A minibinder against an MPN domain-containing protein

The target is an MPN domain-containing protein from Sphingomonadales, or possibly one domain of it: MQVMLSSALHAQMLALAEVAHPHECCGLLFGDDGAIRRMQPVANVSDTPDRAFEIDPAALIAAERAMRQGGERLIGHYHSHPNGRAEPSPCDAASAAADGRLWLVIAGRAITGWRAQSAGALLGRFDPVDLVLAD

The starting design is a 78-residue minibinder: RFANVDPSGFTDPLALARELYRAGKEHMSPPARARARDLIERGRTDPSLLEAAIYYLTIKVLGRTPAEAYEVAARAMQ

Predicted complex (target, then binder):
Amino acid sequence: MQVMLSSALHAQMLALAEVAHPHECCGLLFGDDGAIRRMQPVANVSDTPDRAFEIDPAALIAAERAMRQGGERLIGHYHSHPNGRAEPSPCDAASAAADGRLWLVIAGRAITGWRAQSAGALLGRFDPVDLVLAD
Amino acid sequence: RFANVDPSGFTDPLALARELYRAGKEHMSPPARARARDLIERGRTDPSLLEAAIYYLTIKVLGRTPAEAYEVAARAMQ
């Protein structure tokens, strides 16, 4: 399964993660099944931002509402792992609904993509996607 | 762990948010409890924050997906 994103978005994600270090950064992703077209950085509202993320619920419901009113499709989110692990953690798997949404993980200079599934290959939740830079 | 609350049985969104919190707080982390309390309190006078409280609690307490939680919150506010 391939999902495209521009090199500009890819570079922006890496830069946001670098600026946030040693905290996890996070944000929303918009597009369609085959392409990430826009990102929206959001505040990480976790009380332990060095090892966890939590997207502001007001931002999430606003994005859900906008999508249902004909706006951009919310297709997933990204977050960074300051510890350098470029895969979803067991905590991520415990928090993930099996809804097919994208989880992008930023670690160091790597960005990996995953879909949350009911029987995913990683941790019983996540199937890898092939992120393709497309300009 | 997820609580056993049926949101469709509520006509008052504030009552729903409070019941979700009450039923689920023992299984929420201290930061999650604090966030839920803040959203509920501010939601007493701000319908958008009350909707966010129900959305948040539906995910944390009922284990629903974001799309399902949006539907629960939207229905409760109507």
């Amino acid at each position: 399964m391939q999902v495209m994103l521009s090199s500009a978005l890819h570079a922006q994600m890496l830069a946001l993660a670098e600026v946030a270090h040693p905290h996890e950064c996070c944000g929303l992703l918009f597009g369609d099944d085959g392409a990430i077209r826009r990102m929206q950085p959001v505040a990480n509202v976790s009380d332990t931002p060095d090892r966890a993320f939590e997207i502001d619920p007001a931002a999430l419901i606003a994005a859900e509402r906008a999508m249902r009113q004909g706006g951009e499709r919310l297709i997933g989110h990204y977050h960074s792992h300051p510890n350098g692990r470029a895969e979803p953690s067991p905590c991520d798997a415990a928090s993930a609904a099996a809804d097919g949404r994208l989880w992008l993980v930023i670690a160091g200079r790597a960005i990996t993509g995953w879909r949350a599934q009911s029987a995913g290959a990683l941790l019983g939740r996540f199937d890898p996607v092939d992120l393709v830079l497309a300009d | 762990r997820f609580a056993n609350v049926d949101p469709s049985g509520f006509t008052d969104p504030l009552a729903l948010a409070r019941e979700l919190y009450r039923a689920g707080k023992e299984h929420m982390s201290p930061p999650a409890r604090a966030r839920a309390r803040d959203l509920i309190e501010r939601g007493r006078t701000d319908p958008s924050l009350l909707e966010a409280a129900i959305y948040y609690l539906t995910i944390k307490v009922l284990g629903r997906t974001p799309a399902e939680a949006y539907e629960v919150a939207a229905r409760a506010m109507q």

The site centres on a target helix that presents nonpolar Pro57, Leu60 and Ile61, then charged Glu64, Arg65 and Arg68. Binder Leu39 and Tyr55 cover the nonpolar part, Tyr70 lies along the charged stretch, and Glu51 and Glu71 pair with the two arginines. In neighbouring loops, target Val45 and Glu54 accept hydrogen bonds from binder Arg35 and Tyr56, respectively.

Every structure and binding verdict here comes from computation rather than experiment. Each step mutates the best binder so far, the incumbent, and is compared with it.

The first step changes leucine 49 to phenylalanine in helix 3, with arginine 64 to methionine and threonine 65 to tyrosine in a loop. The variant ranks better and becomes the incumbent. Phe49 gains a light contact with target Ala58. Tyr65 rests against target Ala94 and Ser95, whereas threonine only grazes target Ala97. Binder position 64 has no lasting contact either way. Elsewhere, binder Glu51 gains a salt bridge to target Arg68. No single mutation can take the credit.

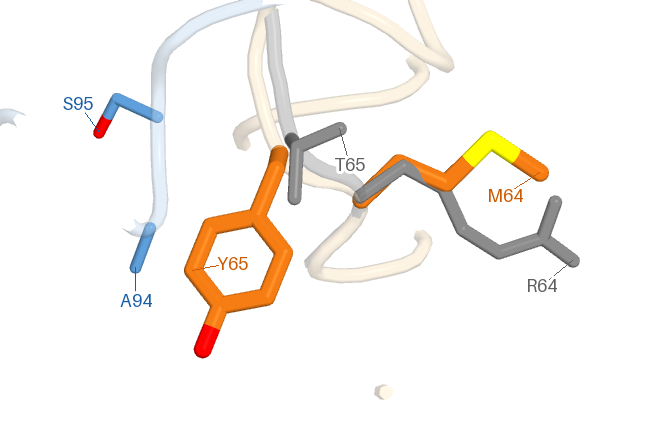
Threonine 65 to tyrosine and arginine 64 to methionine, with old side chains gray, new ones orange, and target Ala94 and Ser95 blue. In every panel, a dashed line is a polar contact in that particular model; only those that persist from model to model count as bonds in the text.

Changing phenylalanine 49 to lysine is predicted to weaken binding, so phenylalanine stays. The ring brushes target Ala58, while the lysine variant cannot be placed reliably. A charged group may be a poor neighbour for alanine's methyl.

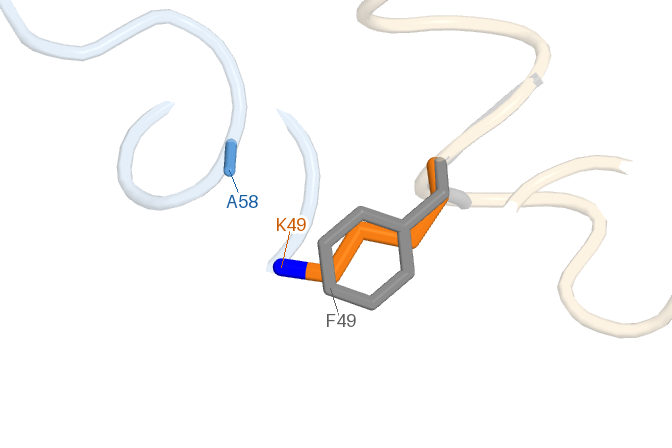
Phenylalanine 49 to lysine, overlaid on the incumbent's pose, with target Ala58.

With leucine 39 to lysine in helix 2 and phenylalanine 49 to tyrosine, computed binding goes down, and neither is kept. Both original residues lightly touch target Ala58, and the leucine also reaches target Pro57. The new pose is uncertain. Charge at this nonpolar edge is a plausible cause, though the step does not separate the mutations.

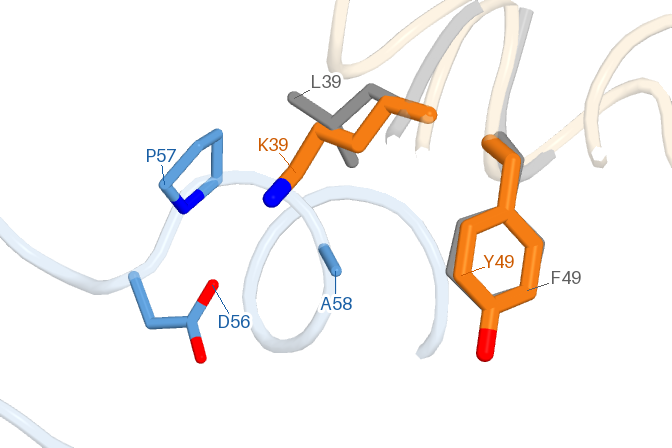
Leucine 39 to lysine and phenylalanine 49 to tyrosine, overlaid on the incumbent's pose, with target Asp56, Pro57 and Ala58.

The next step pairs arginine 35 to phenylalanine in helix 2 with lysine 60 to tyrosine in helix 3. It ranks far worse and is discarded. In the incumbent, Arg35 lies against target Val45 and Lys60 forms a salt bridge with target Glu54. Tyrosine cannot supply that charge, but without a trustworthy pose the explanation is tentative.

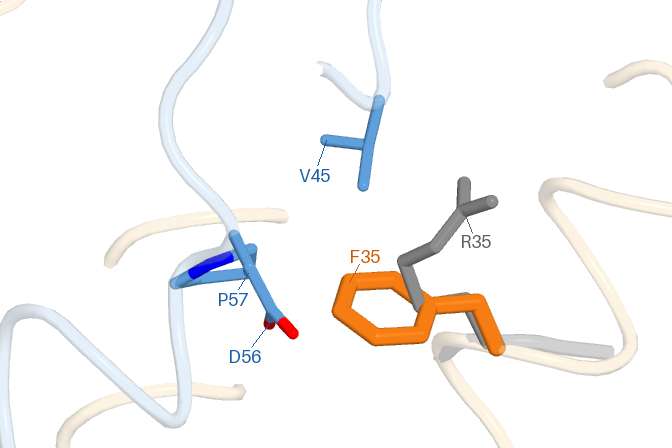
Arginine 35 to phenylalanine, overlaid on the incumbent's pose, with target Val45, Asp56 and Pro57.

Leucine 14 to glutamine in helix 1 and threonine 45 to glutamate in helix 2 are together predicted to be strongly advantageous, and both are carried forward. Neither position holds a target contact before or after. Binder Arg35 gains packing against target Pro57, while binder Ser48 loses a hydrogen bond to target Arg65. These contacts do not explain so large a gain.

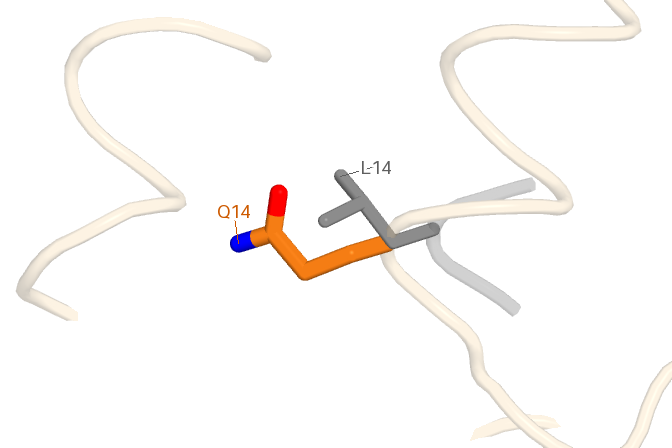
Leucine 14 to glutamine, with no target residue close enough to draw.

Lysine 60 to alanine comes with two helix 4 mutations, proline 66 to alanine and arginine 75 to glutamine. The result is far inferior by the score, and the incumbent stands. Lys60's salt bridge to target Glu54 disappears, as do Pro66's packing against target Ser95 and Arg35's against target Pro57. Binder position 75 makes no stable contact in either form. The lost charge pair is one likely contributor.

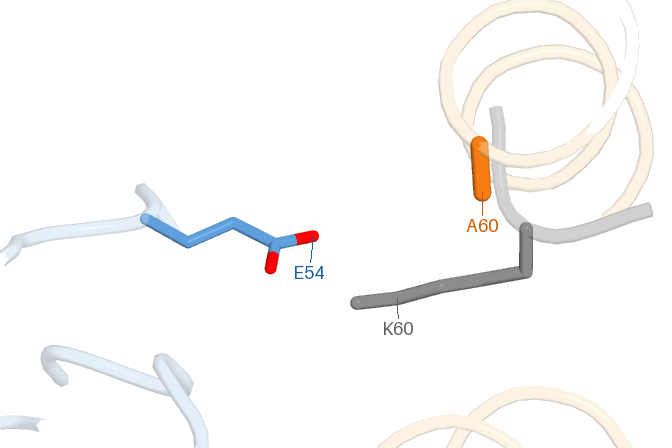
Lysine 60 to alanine, with target Glu54.

Tyrosine 56 to alanine, in helix 3, is predicted to be severely damaging and is dropped. The tyrosine sits against target Pro57, and the variant has no dependable pose. Aromatic rings pair well with proline, and this lone mutation suggests that a methyl group is too small a substitute.

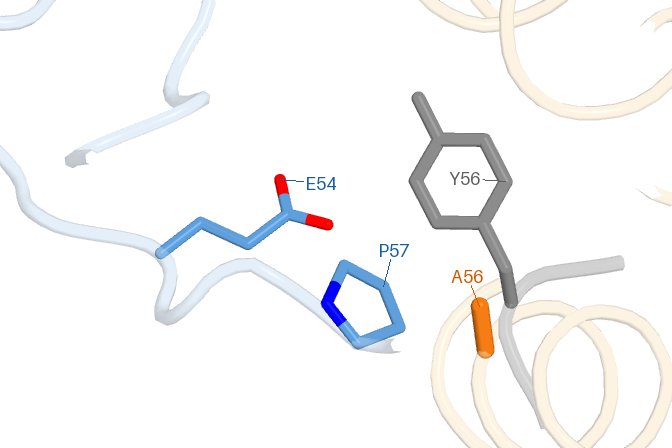
Tyrosine 56 to alanine, with target Glu54 and Pro57.

After glutamate 51 to asparagine in helix 3 and methionine 77 to isoleucine in helix 4, computed binding falls sharply, leaving the incumbent in place. Glu51 lies against target Ile61 and bridges to target Arg65 and Arg68, whereas Met77 merely skims that Arg65. The variant's placement is doubtful, but shorter, neutral asparagine cannot form either salt bridge, which probably matters most.

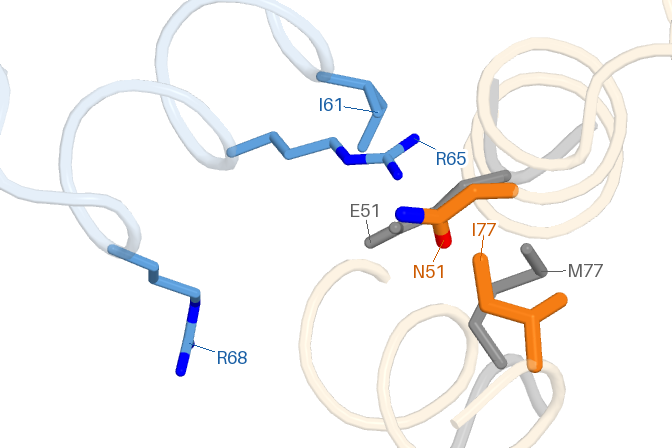
Glutamate 51 to asparagine and methionine 77 to isoleucine, with target Ile61, Arg65 and Arg68.

Serine 29 to arginine, in a loop, combined with glutamate 51 to lysine ranks far worse and is set aside. Arg29 contacts target Asp47 but lacks serine's hydrogen bond to it. Lys51 still meets target Ile61, yet loses both salt bridges and brings positive charge close to target Arg68. Binder Tyr55 also loses its packing against that isoleucine. New salt bridges, from binder Asp46 to target Arg65 and binder Lys60 to target Asp47, apparently cannot compensate.

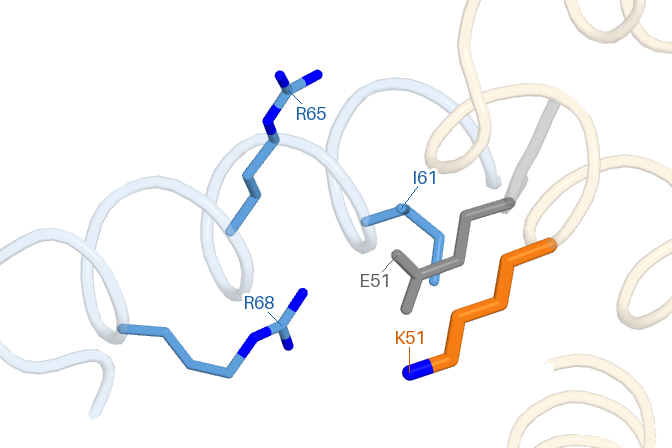
Glutamate 51 to lysine, with target Ile61, Arg65 and Arg68.

Changing tyrosine 65 to threonine, the starting loop residue, is predicted to strengthen binding and gives a new incumbent. Tyrosine presses against target Ala94, which threonine hardly reaches, so contacts do not account for the improvement. The result suggests that the first step's gain comes from its other mutations.

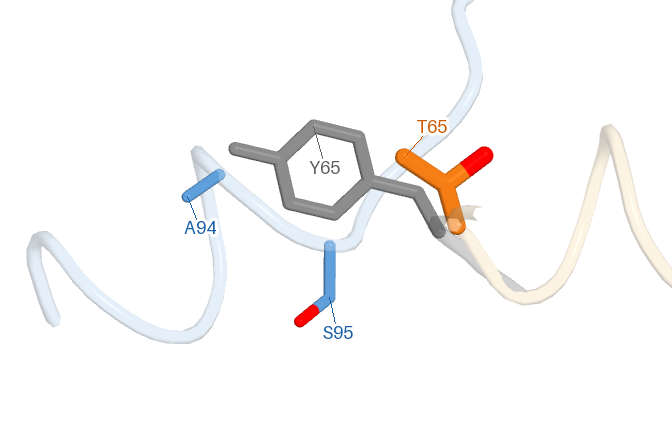
Tyrosine 65 to threonine, with target Ala94 and Ser95.

Glycine 9 to arginine in a loop and histidine 27 to phenylalanine in helix 1 send computed binding steeply down, and neither is retained. Neither position engages the target in either design. Yet binder Ser29 loses its hydrogen bond to target Asp47, and binder Glu51 its bridge to target Arg68, while binder Arg35 and Tyr70 gain contacts. The effect seems indirect, perhaps acting through the binder's shape.

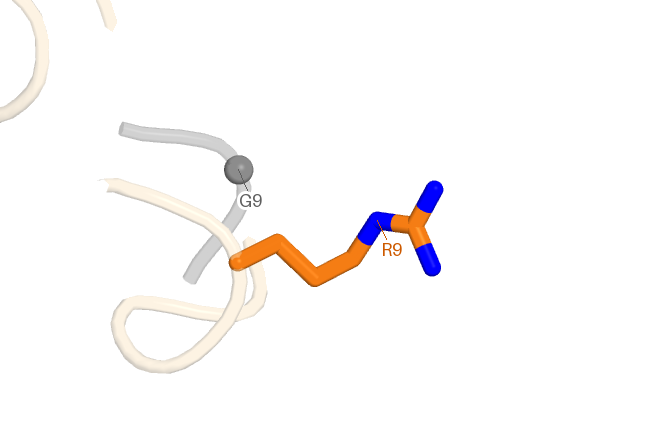
Glycine 9 to arginine, with no target residue close enough to draw.

A step combining arginine 35 to methionine with tyrosine 55 to aspartate, in helix 3, is far inferior by the score and is rejected. Arg35 covers target Val45 and Pro57, and Tyr55 spans target Pro57, Leu60 and Ile61. No reliable pose emerges for the variant. A small carboxylate is costly to bury and probably suits this nonpolar patch poorly, though losing the arginine may also count.

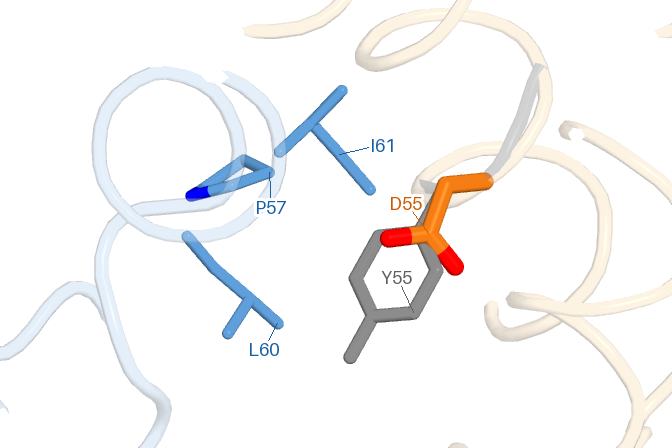
Tyrosine 55 to aspartate, overlaid on the incumbent's pose, with target Pro57, Leu60 and Ile61.

In helix 4, alanine 74 to tyrosine and methionine 77 to tryptophan are predicted to be tolerated, without displacing the incumbent. Tyr74 makes fuller contact with target Arg68 than alanine does, and Trp77, like methionine, only grazes target Arg65. There appears to be room for bulk here, but little reward.

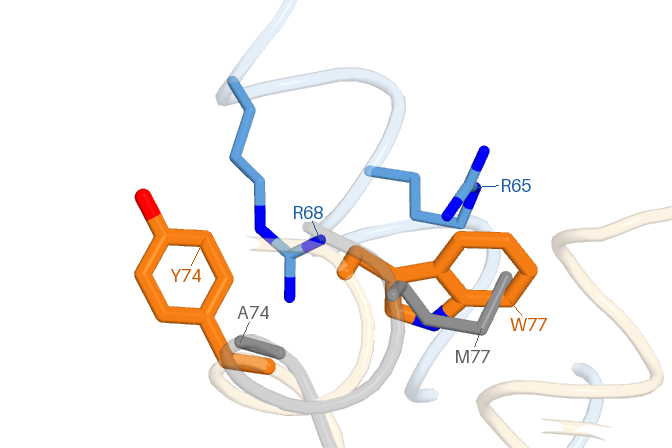
Alanine 74 to tyrosine and methionine 77 to tryptophan, with target Arg65 and Arg68.

Proline 66 to alanine with alanine 74 to arginine leaves computed binding about level, and the incumbent remains. Ala66 gives up the contact with target Ser95, while Arg74 settles against target Arg68 despite their like charges. Unless the two effects cancel, the proline is dispensable, which points toward Lys60 in the earlier triple mutation that removes both.

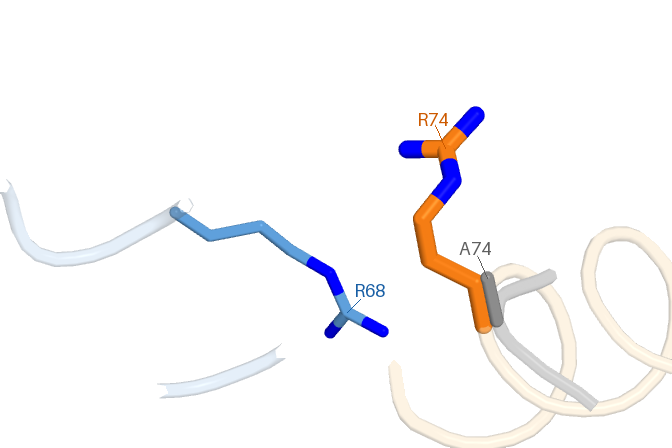
Alanine 74 to arginine, with target Arg68.

Phenylalanine 49 to tyrosine, made alone, ranks about the same and is not adopted. Either ring rests against target Ala58, so the hydroxyl seems immaterial. This implicates leucine 39 to lysine in the earlier pair, although the incumbent has since changed.

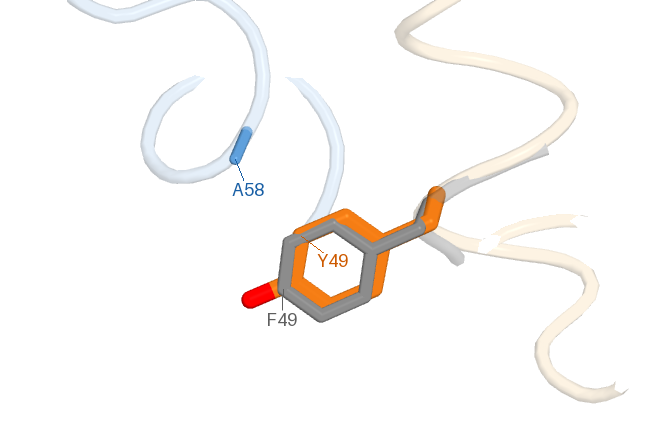
Phenylalanine 49 to tyrosine, with target Ala58.

When phenylalanine 49 to tyrosine joins proline 66 to serine and alanine 67 to leucine in helix 4, the set is predicted to be highly damaging and is discarded. Contact with target Ala58 thins, Ser66 lacks proline's contact with target Ser95, and binder position 67 grazes target Arg68 instead of target Ala97. Since Tyr49 alone is tolerated, suspicion falls on the serine, the leucine or the combination.

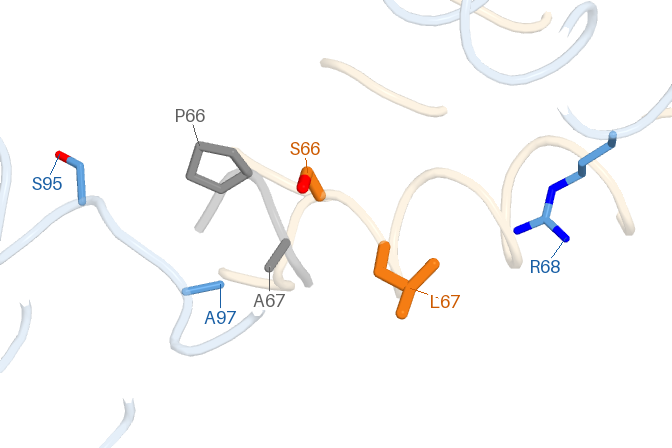
Proline 66 to serine and alanine 67 to leucine, with target Arg68, Ser95 and Ala97.

Lysine 60 to asparagine and proline 66 to histidine are predicted to weaken binding greatly, so the incumbent holds. The salt bridge to target Glu54 is lost, and His66 trades packing against target Ser95 for glancing contacts with target Glu64, Asp99 and Arg101. The binder shifts, gaining hydrogen bonds through its Arg35 and Tyr56 but losing Ser29's bond to target Asp47 and Glu51's bridge to target Arg68. Either mutation could drive the rearrangement.

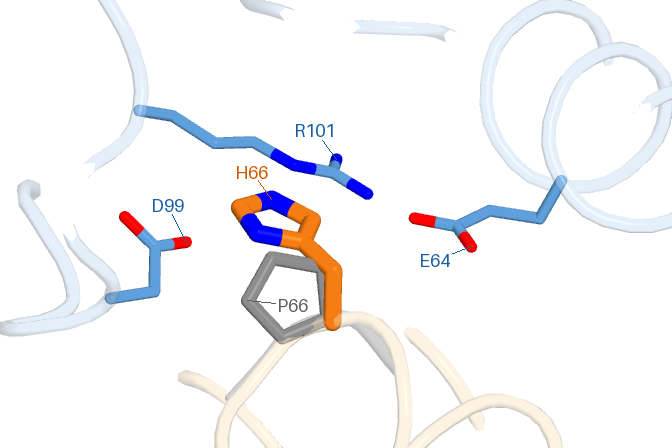
Proline 66 to histidine, with the old binder overlaid on the new pose and target Glu64, Asp99 and Arg101 drawn.

The best design overall carries leucine 14 to glutamine, threonine 45 to glutamate, leucine 49 to phenylalanine and arginine 64 to methionine. It ranks far better than the start, and its interface is predicted with confidence: RFANVDPSGFTDPQALARELYRAGKEHMSPPARARARDLIERGREDPSFLEAAIYYLTIKVLGMTPAEAYEVAARAMQ

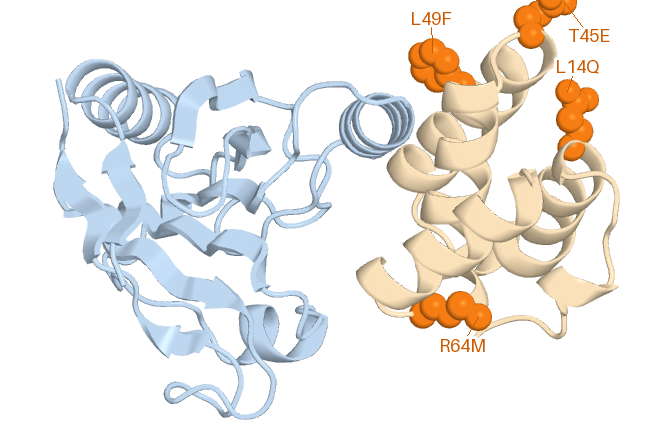
The final complex, with the target pale blue, the binder pale orange and side chains that differ from the start as orange spheres.

The predictions favor a binder that covers target Pro57, Ala58, Leu60 and Ile61 with aromatic and nonpolar side chains: Tyr55, Tyr56, Leu39, Ala52, and phenylalanine or tyrosine at position 49. Around this core they favor complementary charges, with binder Glu51 facing target Arg65 and Arg68, and binder Lys60 facing target Glu54, although both are tested only alongside other mutations. Binder Ser29 adds a hydrogen bond, and its Arg35 and Tyr70 extend the packing. Away from the interface, binder Gln14 and Glu45 are favored as a pair, for reasons the contacts leave open.

The same predictions argue against placing charge at binder positions 39, 49 or 55, trimming Tyr56 to alanine, or removing the charges at 51 and 60. Extra contact at the rim is no assurance of gain: larger residues at binder positions 74 and 77 bring no computed benefit, and at 65 threonine ranks above tyrosine.